The target is Transportin-1 from Pentapetalae, possibly a single domain of it.

Target sequence: MPAALYNSMDKYLQGLFVLANDPVAEVRKLVCAAFVQLTEVLPSSIEPHLRNVMEYMLQVNKDPDEEVALEACEFWSAYCDAQLPPDNLKELLPRLIPVLLSNMAYADDDESLLDAEVVFC

Starting minibinder: MSRKEKFAKAFIIVLKKYKPVFKDSPEVQKLLEEIIKILSGSDDPDLKDLVKVIKEILEEIKNN

This is the structural model for those sequences.
């Protein structure tokens, strides 16, 4: 990736991180959707910031807005299909797996999923 | 697609992608075993699919 394009992408990503904790859920959802799109189309753009993006997306999985949390799940799917280093996600698996299970509990009224969340929280 | 289906599909994709890593991770294997115990009684089709995938992964680890 040319250095000038890389620097422009870096500033764009910094802007996304500024908006990432916006109090308006629709803004947070759009920020997460942007990270998903970059992972799908231009994974090299997020690779230098990969740890920060992954830590943020774990936080988004726990977002009180279900539509925002759903975008985090889309990110993890996109990560798995992208040409990104697998070892970074490997390290997070013990943290990610319980969070993904917790997301399924919030999606429906399944009593067994609510019990699972209590156990793993 | 329902939200629950989308969450379940994402979870399954992660599990299948990282299956080769699980045999070297006793911590993750223990988590997967606990998830099976908790979810085994569910009638939810998405949870049944998730449990099936987890069981298949653990069986492959056992046989290799």
């Amino acid at each position: 990736m040319p250095a000038a394009l890389y620097n422009s992408m870096d500033k764009y990503l910094q802007g996304l991180f500024v908006l990432a904790n916006d109090p308006v859920a629709e803004v947070r959802k759009l920020v997460c959707a942007a990270f998903v799109q970059l992972t799908e189309v231009l994974p090299s753009s997020i690779e230098p910031h990969l740890r920060n993006v992954m830590e943020y997306m774990l936080q988004v999985n726990k977002d009180p807005d279900e539509e925002v949390a759903l975008e985090a799940c889309e990110f993890w799917s996109a990560y798995c299909d992208a040409q990104l280093p697998p070892d970074n996600l490997k390290e997070l698996l013990p943290r990610l797996i319980p969070v993904l299970l917790s997301n399924m509990a919030y999606a429906d009224d399944d009593e067994s999923l609510l019990d699972a969340e209590v156990v793993f929280c | 697609m329902s939200r629950k289906e989308k969450f379940a599909k994402a979870f399954i994709i992660v599990l299948k992608k990282y299956k080769p890593v699980f045999k070297d991770s006793p911590e993750v294997q223990k988590l997967l075993e606990e998830i099976i115990k908790i979810l085994s009684g569910s009638d939810d089709p998405d949870l049944k699919d998730l449990v099936k995938v987890i069981k298949e992964i653990l069986e492959e680890i056992k046989n290799n």

All structures and outcomes here are computed rather than measured, so every statement about binding is a prediction from a modeled interface.

## Round 1: Position 31

What does Leu31→Tyr do in the binder's second helix?

Result: It comes out behind in the prediction. Leucine packs against the target's Pro98 and Phe120, while tyrosine cannot be placed reliably. Its larger, polar-tipped ring may fit this nonpolar patch poorly.

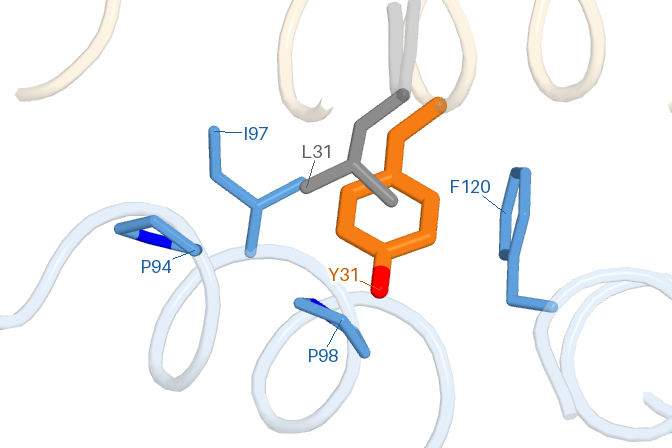
Leu31→Tyr, with the old side chain gray, the new one orange, and target Pro94, Ile97, Pro98 and Phe120 blue. Each close-up shows one of several predicted models, with close polar atoms joined by dashes; a bond that most other predictions lack is treated as absent in the text.

## Round 2: Position 22

How does Phe22→Leu fare in the binder's first helix?

Result: The change is predicted to be neutral and is not kept. Both side chains only graze the target's Leu93, so the ring appears dispensable here.

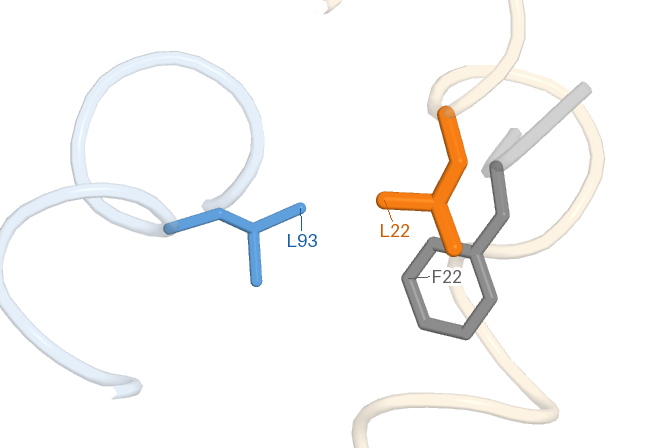
Phe22→Leu beside target Leu93.

## Round 3: Position 3

What follows from Arg3→Leu, near the start of the binder's first helix?

Result: The design comes out ahead in the prediction and becomes the running best. Arginine forms salt bridges with the target's Glu66 and Glu67; leucine gives these up and packs against Glu66 and Leu70. Exposed salt bridges compete with water, so covering nonpolar surface may be worth more.

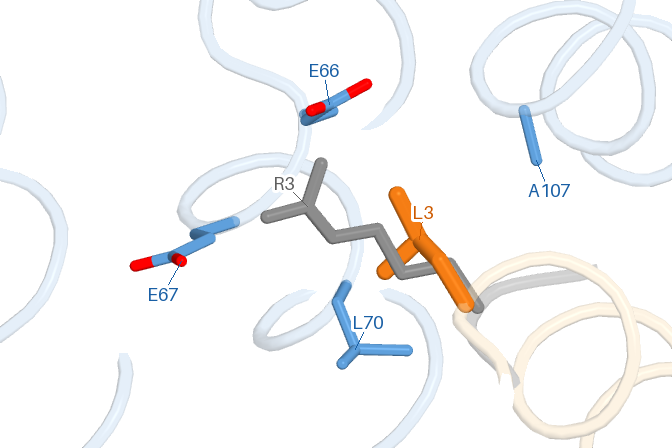
Arg3→Leu with target Glu66, Glu67, Leu70 and Ala107.

## Round 4: Position 28

What is the effect of Val28→Leu in the binder's second helix?

Result: It is predicted to be beneficial and is carried forward. Both residues rest on the target's Leu93 and Pro94, so new partners do not explain the gain. Leucine may fill the space more snugly, and it generally suits a helix better than valine.

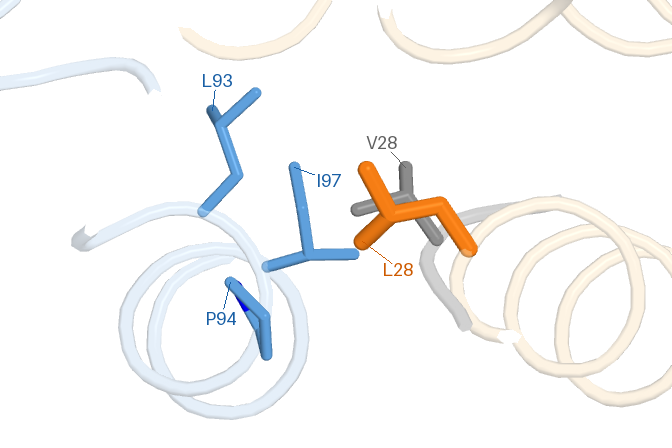
Val28→Leu with target Leu93, Pro94 and Ile97.

## Round 5: Position 38

What happens when Ile38→Val shortens a side chain on the binder's second helix?

Result: The design falls far behind in the prediction. Isoleucine packs against the target's Leu113, Ala116 and Phe120, whereas valine merely brushes Ser112. The extra carbon seems necessary to engage this hydrophobic patch.

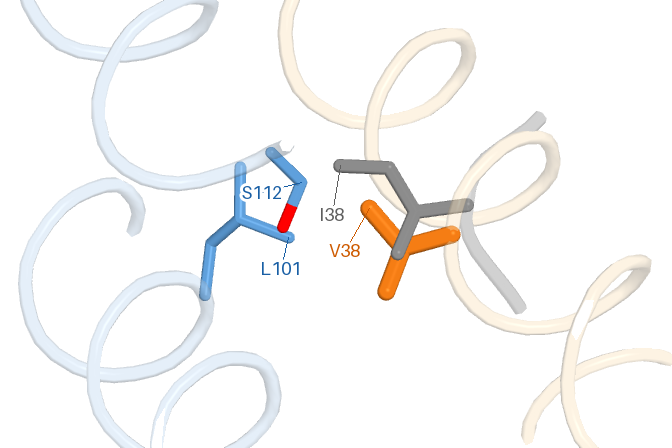
Ile38→Val with target Leu101 and Ser112, the old binder laid onto the new pose.

## Round 6: Position 14

How does Val14→Leu play out midway along the binder's first helix?

Result: The prediction is strongly deleterious. Valine lightly touches the target's Trp76, Cys80, Leu93, Leu96 and Ile97. Leucine packs against Cys80, Leu89 and Leu96, but binder Ile13 loses target Ser77. A longer side chain may keep the helix from seating properly.

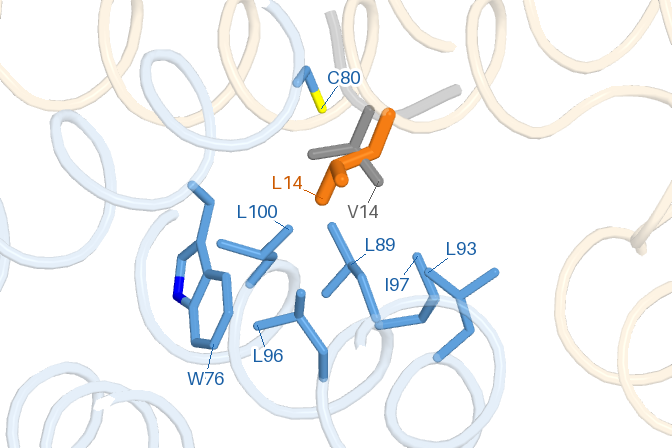
Val14→Leu among target Trp76, Cys80, Leu89, Leu93, Leu96, Ile97 and Leu100.

## Round 7: Position 14

What about Val14→His at the same binder position?

Result: This also comes out far behind in the prediction. Valine's light contacts give way to a histidine with no dependable placement. Like leucine, it is larger than valine, and it also brings polar atoms into a greasy hollow.

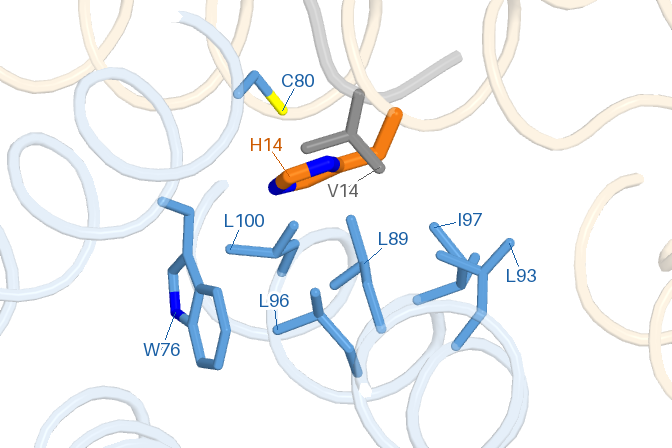
Val14→His among target Trp76, Cys80, Leu89, Leu93, Leu96, Ile97 and Leu100.

## Round 8: Position 7

What does Phe7→Ala do in the binder's first helix?

Result: It is predicted to be highly beneficial, giving a new running best. Phenylalanine contacts the target's Ala69, Leu70, Cys73, Asn103, Met104 and Ala107; alanine only skims Cys73, Leu100, Asn103 and Met104. However, binder Leu3 now reaches target Ala69 and Asn103, and binder Lys6 reaches target Cys73. The ring may have been propping its neighbors away from the surface.

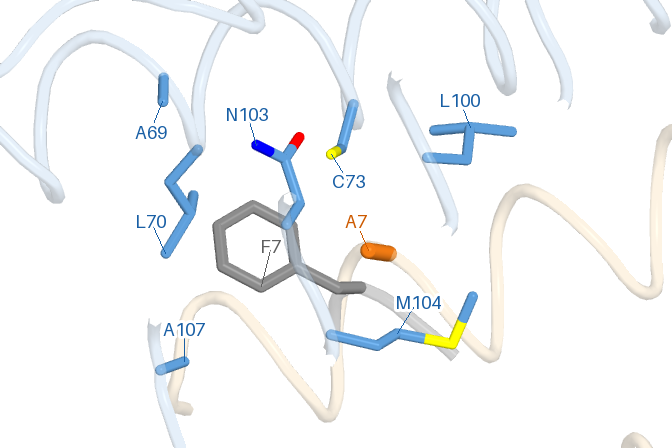
Phe7→Ala with target Ala69, Leu70, Cys73, Leu100, Asn103, Met104 and Ala107.

## Round 9: Position 39

How does Leu39→Ile compare, late in the binder's second helix?

Result: The prediction is about level, so leucine stays. Isoleucine keeps the contact with the target's Leu113 but loses Leu101. Meanwhile, binder Ala8 meets target Met104, and binder Asp44 nears the similarly charged target Asp108. These shifts may offset one another.

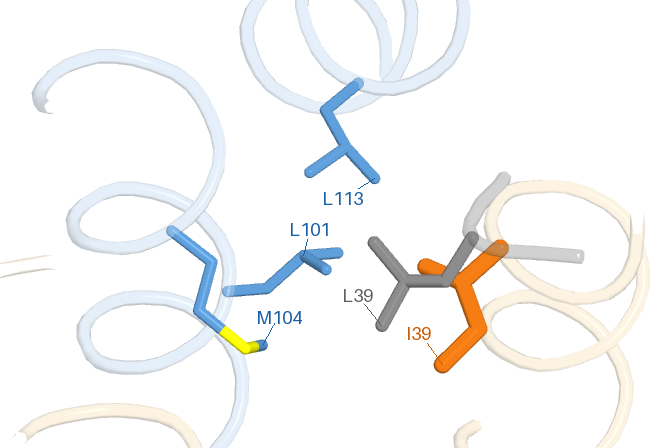
Leu39→Ile with target Leu101, Met104 and Leu113.

## Round 10: Position 50

What comes of Leu50→Trp in the binder's third helix?

Result: The change is predicted to be deleterious. Leucine lies against the target's Met104, but tryptophan makes no consistent contact with the target. Binder Phe22 and Ile38 also lose target Leu93 and Phe120, respectively, suggesting that the bulky ring shifts the helices.

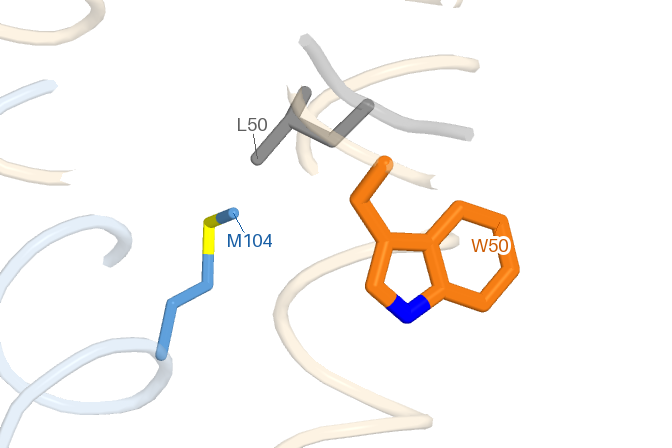
Leu50→Trp near target Met104.

## Round 11: Position 21

How does Val21→Trp fare late in the binder's first helix?

Result: It trails the running best in the prediction. Tryptophan adds the target's Pro86 and Leu89 to valine's partners, Lys90 and Leu93. But binder Tyr18 loses its hydrogen bond to the target's Pro86 backbone and its packing on Lys90 and Leu93. The ring appears to displace a useful neighbor.

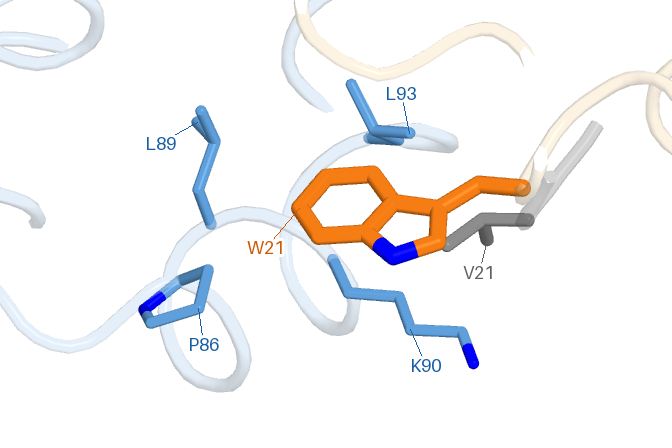
Val21→Trp with target Pro86, Leu89, Lys90 and Leu93.

## Round 12: Position 10

What is predicted for Ala10→His in the binder's first helix?

Result: It comes out far behind. Alanine sits against the target's Cys73; histidine adds Glu74 and Ser77, hydrogen bonding to the latter. Yet binder Leu3 loses target Ala69 and Asn103, and binder Lys4 loses target Met104. The added bulk probably pushes this end of the helix out of place.

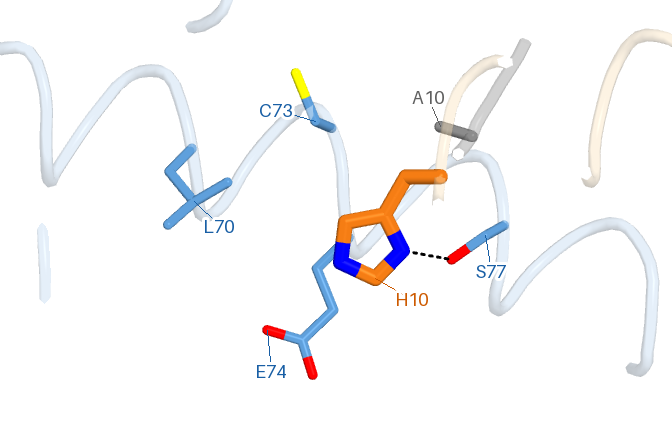
Ala10→His with target Leu70, Cys73, Glu74 and Ser77.

## Round 13: Position 3

What happens when Leu3→Lys puts a positive charge at this binder position?

Result: The change is predicted to be strongly deleterious. Lysine touches the same target residues as leucine, Glu66, Ala69, Leu70 and Asn103, without forming a salt bridge. Binder Lys6 and Ala10 both lose target Cys73. Together with the arginine comparison, this suggests that the site prefers a nonpolar side chain despite the nearby acids.

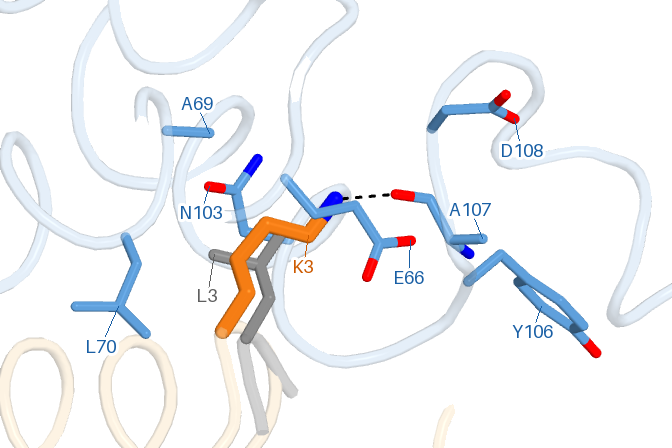
Leu3→Lys with target Glu66, Ala69, Leu70, Asn103, Tyr106, Ala107 and Asp108.

## Round 14: Position 6

What does Lys6→Arg do in the binder's first helix?

Result: It is predicted to be neutral, and lysine remains. Both residues pack against the target's Leu70, Cys73 and Glu74 and form a salt bridge with Glu74. Arginine adds a hydrogen bond to target Ser77, with no evident benefit.

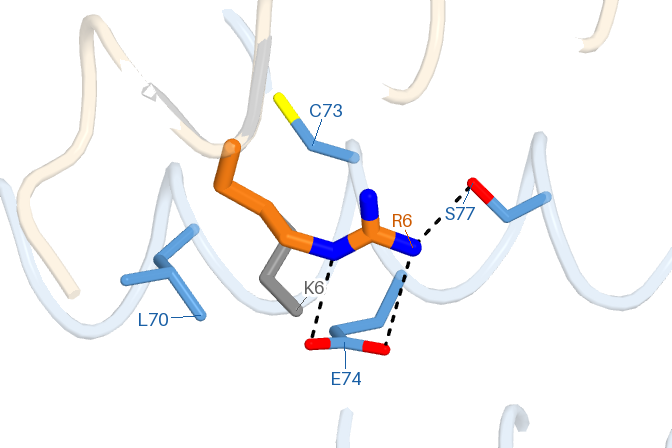
Lys6→Arg with target Leu70, Cys73, Glu74 and Ser77.

## Round 15: Position 6

And what if Lys6→Leu removes the binder's charge there?

Result: The prediction again hardly moves, and the running best stands. Leucine keeps packing on the target's Leu70 and Glu74 but loses Cys73 and the salt bridge. Charge seems optional here; the packing shared by all three side chains may be enough.

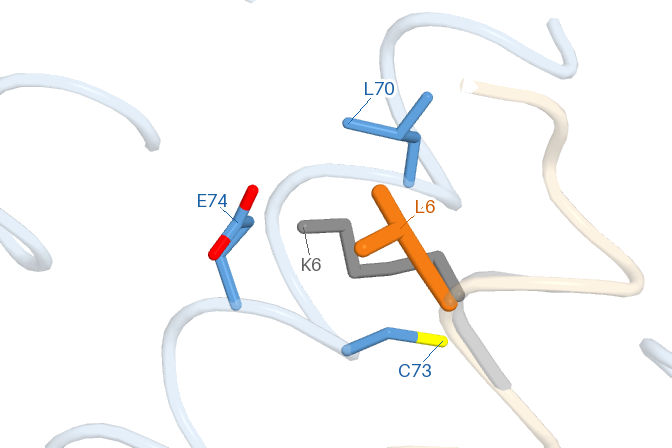
Lys6→Leu with target Leu70, Cys73 and Glu74.

## Round 16: Position 34

How does the charge reversal Glu34→Lys fare in the binder's second helix?

Result: It comes out about even in the prediction and is set aside. Glutamate leans on the target's Phe120 and lysine on Val119, with binder Ile38 making the same switch. Neither partner is charged, which may explain the indifference.

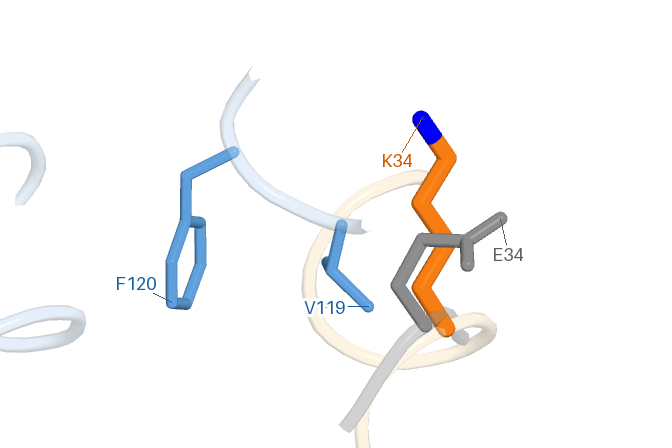
Glu34→Lys with target Val119 and Phe120.

## Round 17: Position 22

What is the effect of Phe22→Trp in the binder's first helix?

Result: The design drops behind in the prediction. Both rings pack against the target's Leu93 and Ile97, so the contacts do not explain the loss. Since the smaller leucine was tolerated earlier, tryptophan may simply be too large.

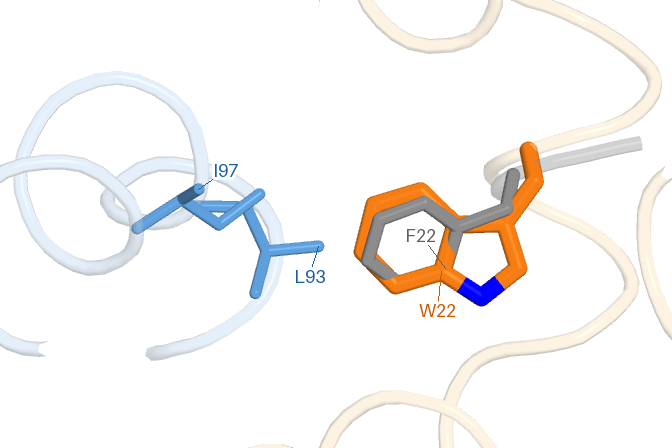
Phe22→Trp with target Leu93 and Ile97.

## Round 18: Position 10

How does Ala10→Met, with its flexible, nonpolar side chain, suit the binder's first helix?

Result: It is predicted to be deleterious. Methionine trades alanine's contact with the target's Cys73 for Trp76, Ser77, Leu96 and Leu100. Its penalty is milder than histidine's, perhaps because it can bend, but both results suggest limited room.

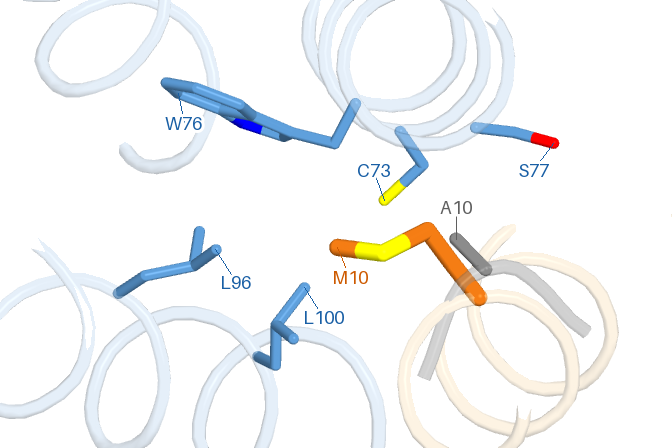
Ala10→Met with target Cys73, Trp76, Ser77, Leu96 and Leu100.

## Round 19: Position 4

What follows from Lys4→Leu in the binder's first helix?

Result: The change is predicted to be neutral and is not adopted. Leucine keeps lysine's contact with the target's Met104 and adds Ala107, while binder Ile38 loses target Phe120. The gain and loss may cancel.

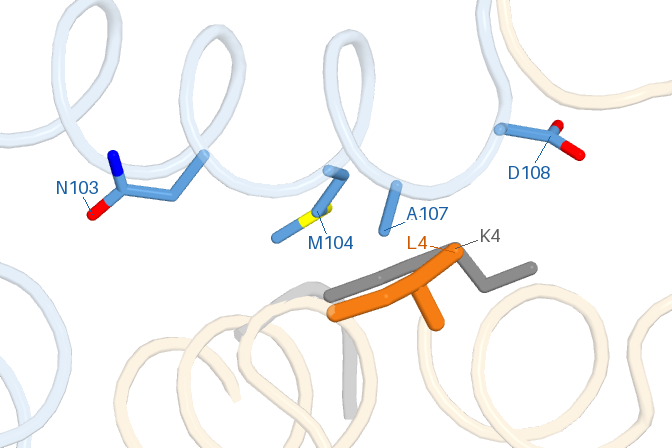
Lys4→Leu with target Asn103, Met104, Ala107 and Asp108.

## The overall best

The best design, reached in round 8, carries Arg3→Leu + Phe7→Ala + Val28→Leu. It comes out far ahead of the start in the prediction, and its interface is modeled with confidence.

Final sequence: MSLKEKAAKAFIIVLKKYKPVFKDSPELQKLLEEIIKILSGSDDPDLKDLVKVIKEILEEIKNN

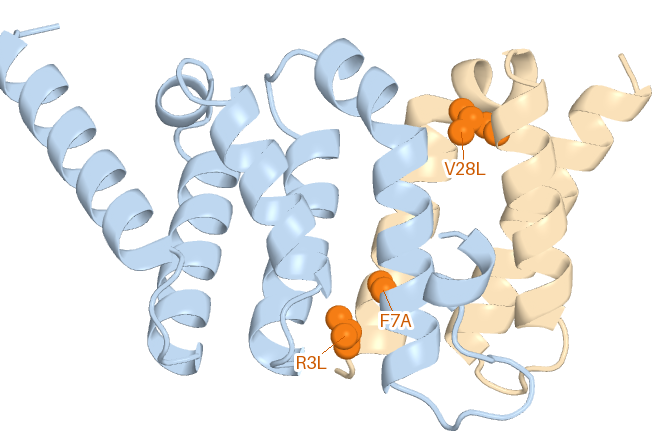
The whole final complex, with the target pale blue, the binder pale orange, and side chains that differ from the start as orange spheres.

## What this target wants

The predictions favor a largely hydrophobic face whose first helix can lie close to the target. Along that helix, they favor leucine over a positive charge at binder position 3, against target Glu66, Ala69, Leu70 and Asn103. They also favor small side chains at binder positions 7, 10 and 14: alanine, alanine and valine. Binder Phe11, untested here, covers target Ile97, Leu100 and Met104. Binder Lys17 and Tyr18, also untested, hydrogen bond to the target backbone at Cys80 and Pro86, and valine at binder position 21 leaves room for that tyrosine.

On the binder's other helices, the predictions favor medium-sized aliphatic side chains: Leu28 on target Leu93 and Pro94, Leu31 on Ile97 and Phe120, Ile38 on Leu113 and Phe120, and Leu50 on Met104. Binder positions 4, 6, 34 and 39 accept the alternatives tried, and position 22 accepts leucine.

In the binder, the predictions argue against shortening Ile38, enlarging positions 7, 10 or 14, and placing tyrosine at 31 or tryptophan at 21, 22 or 50. Extra contacts from one side chain are a poor guide, because they can come at the expense of its neighbors' fit.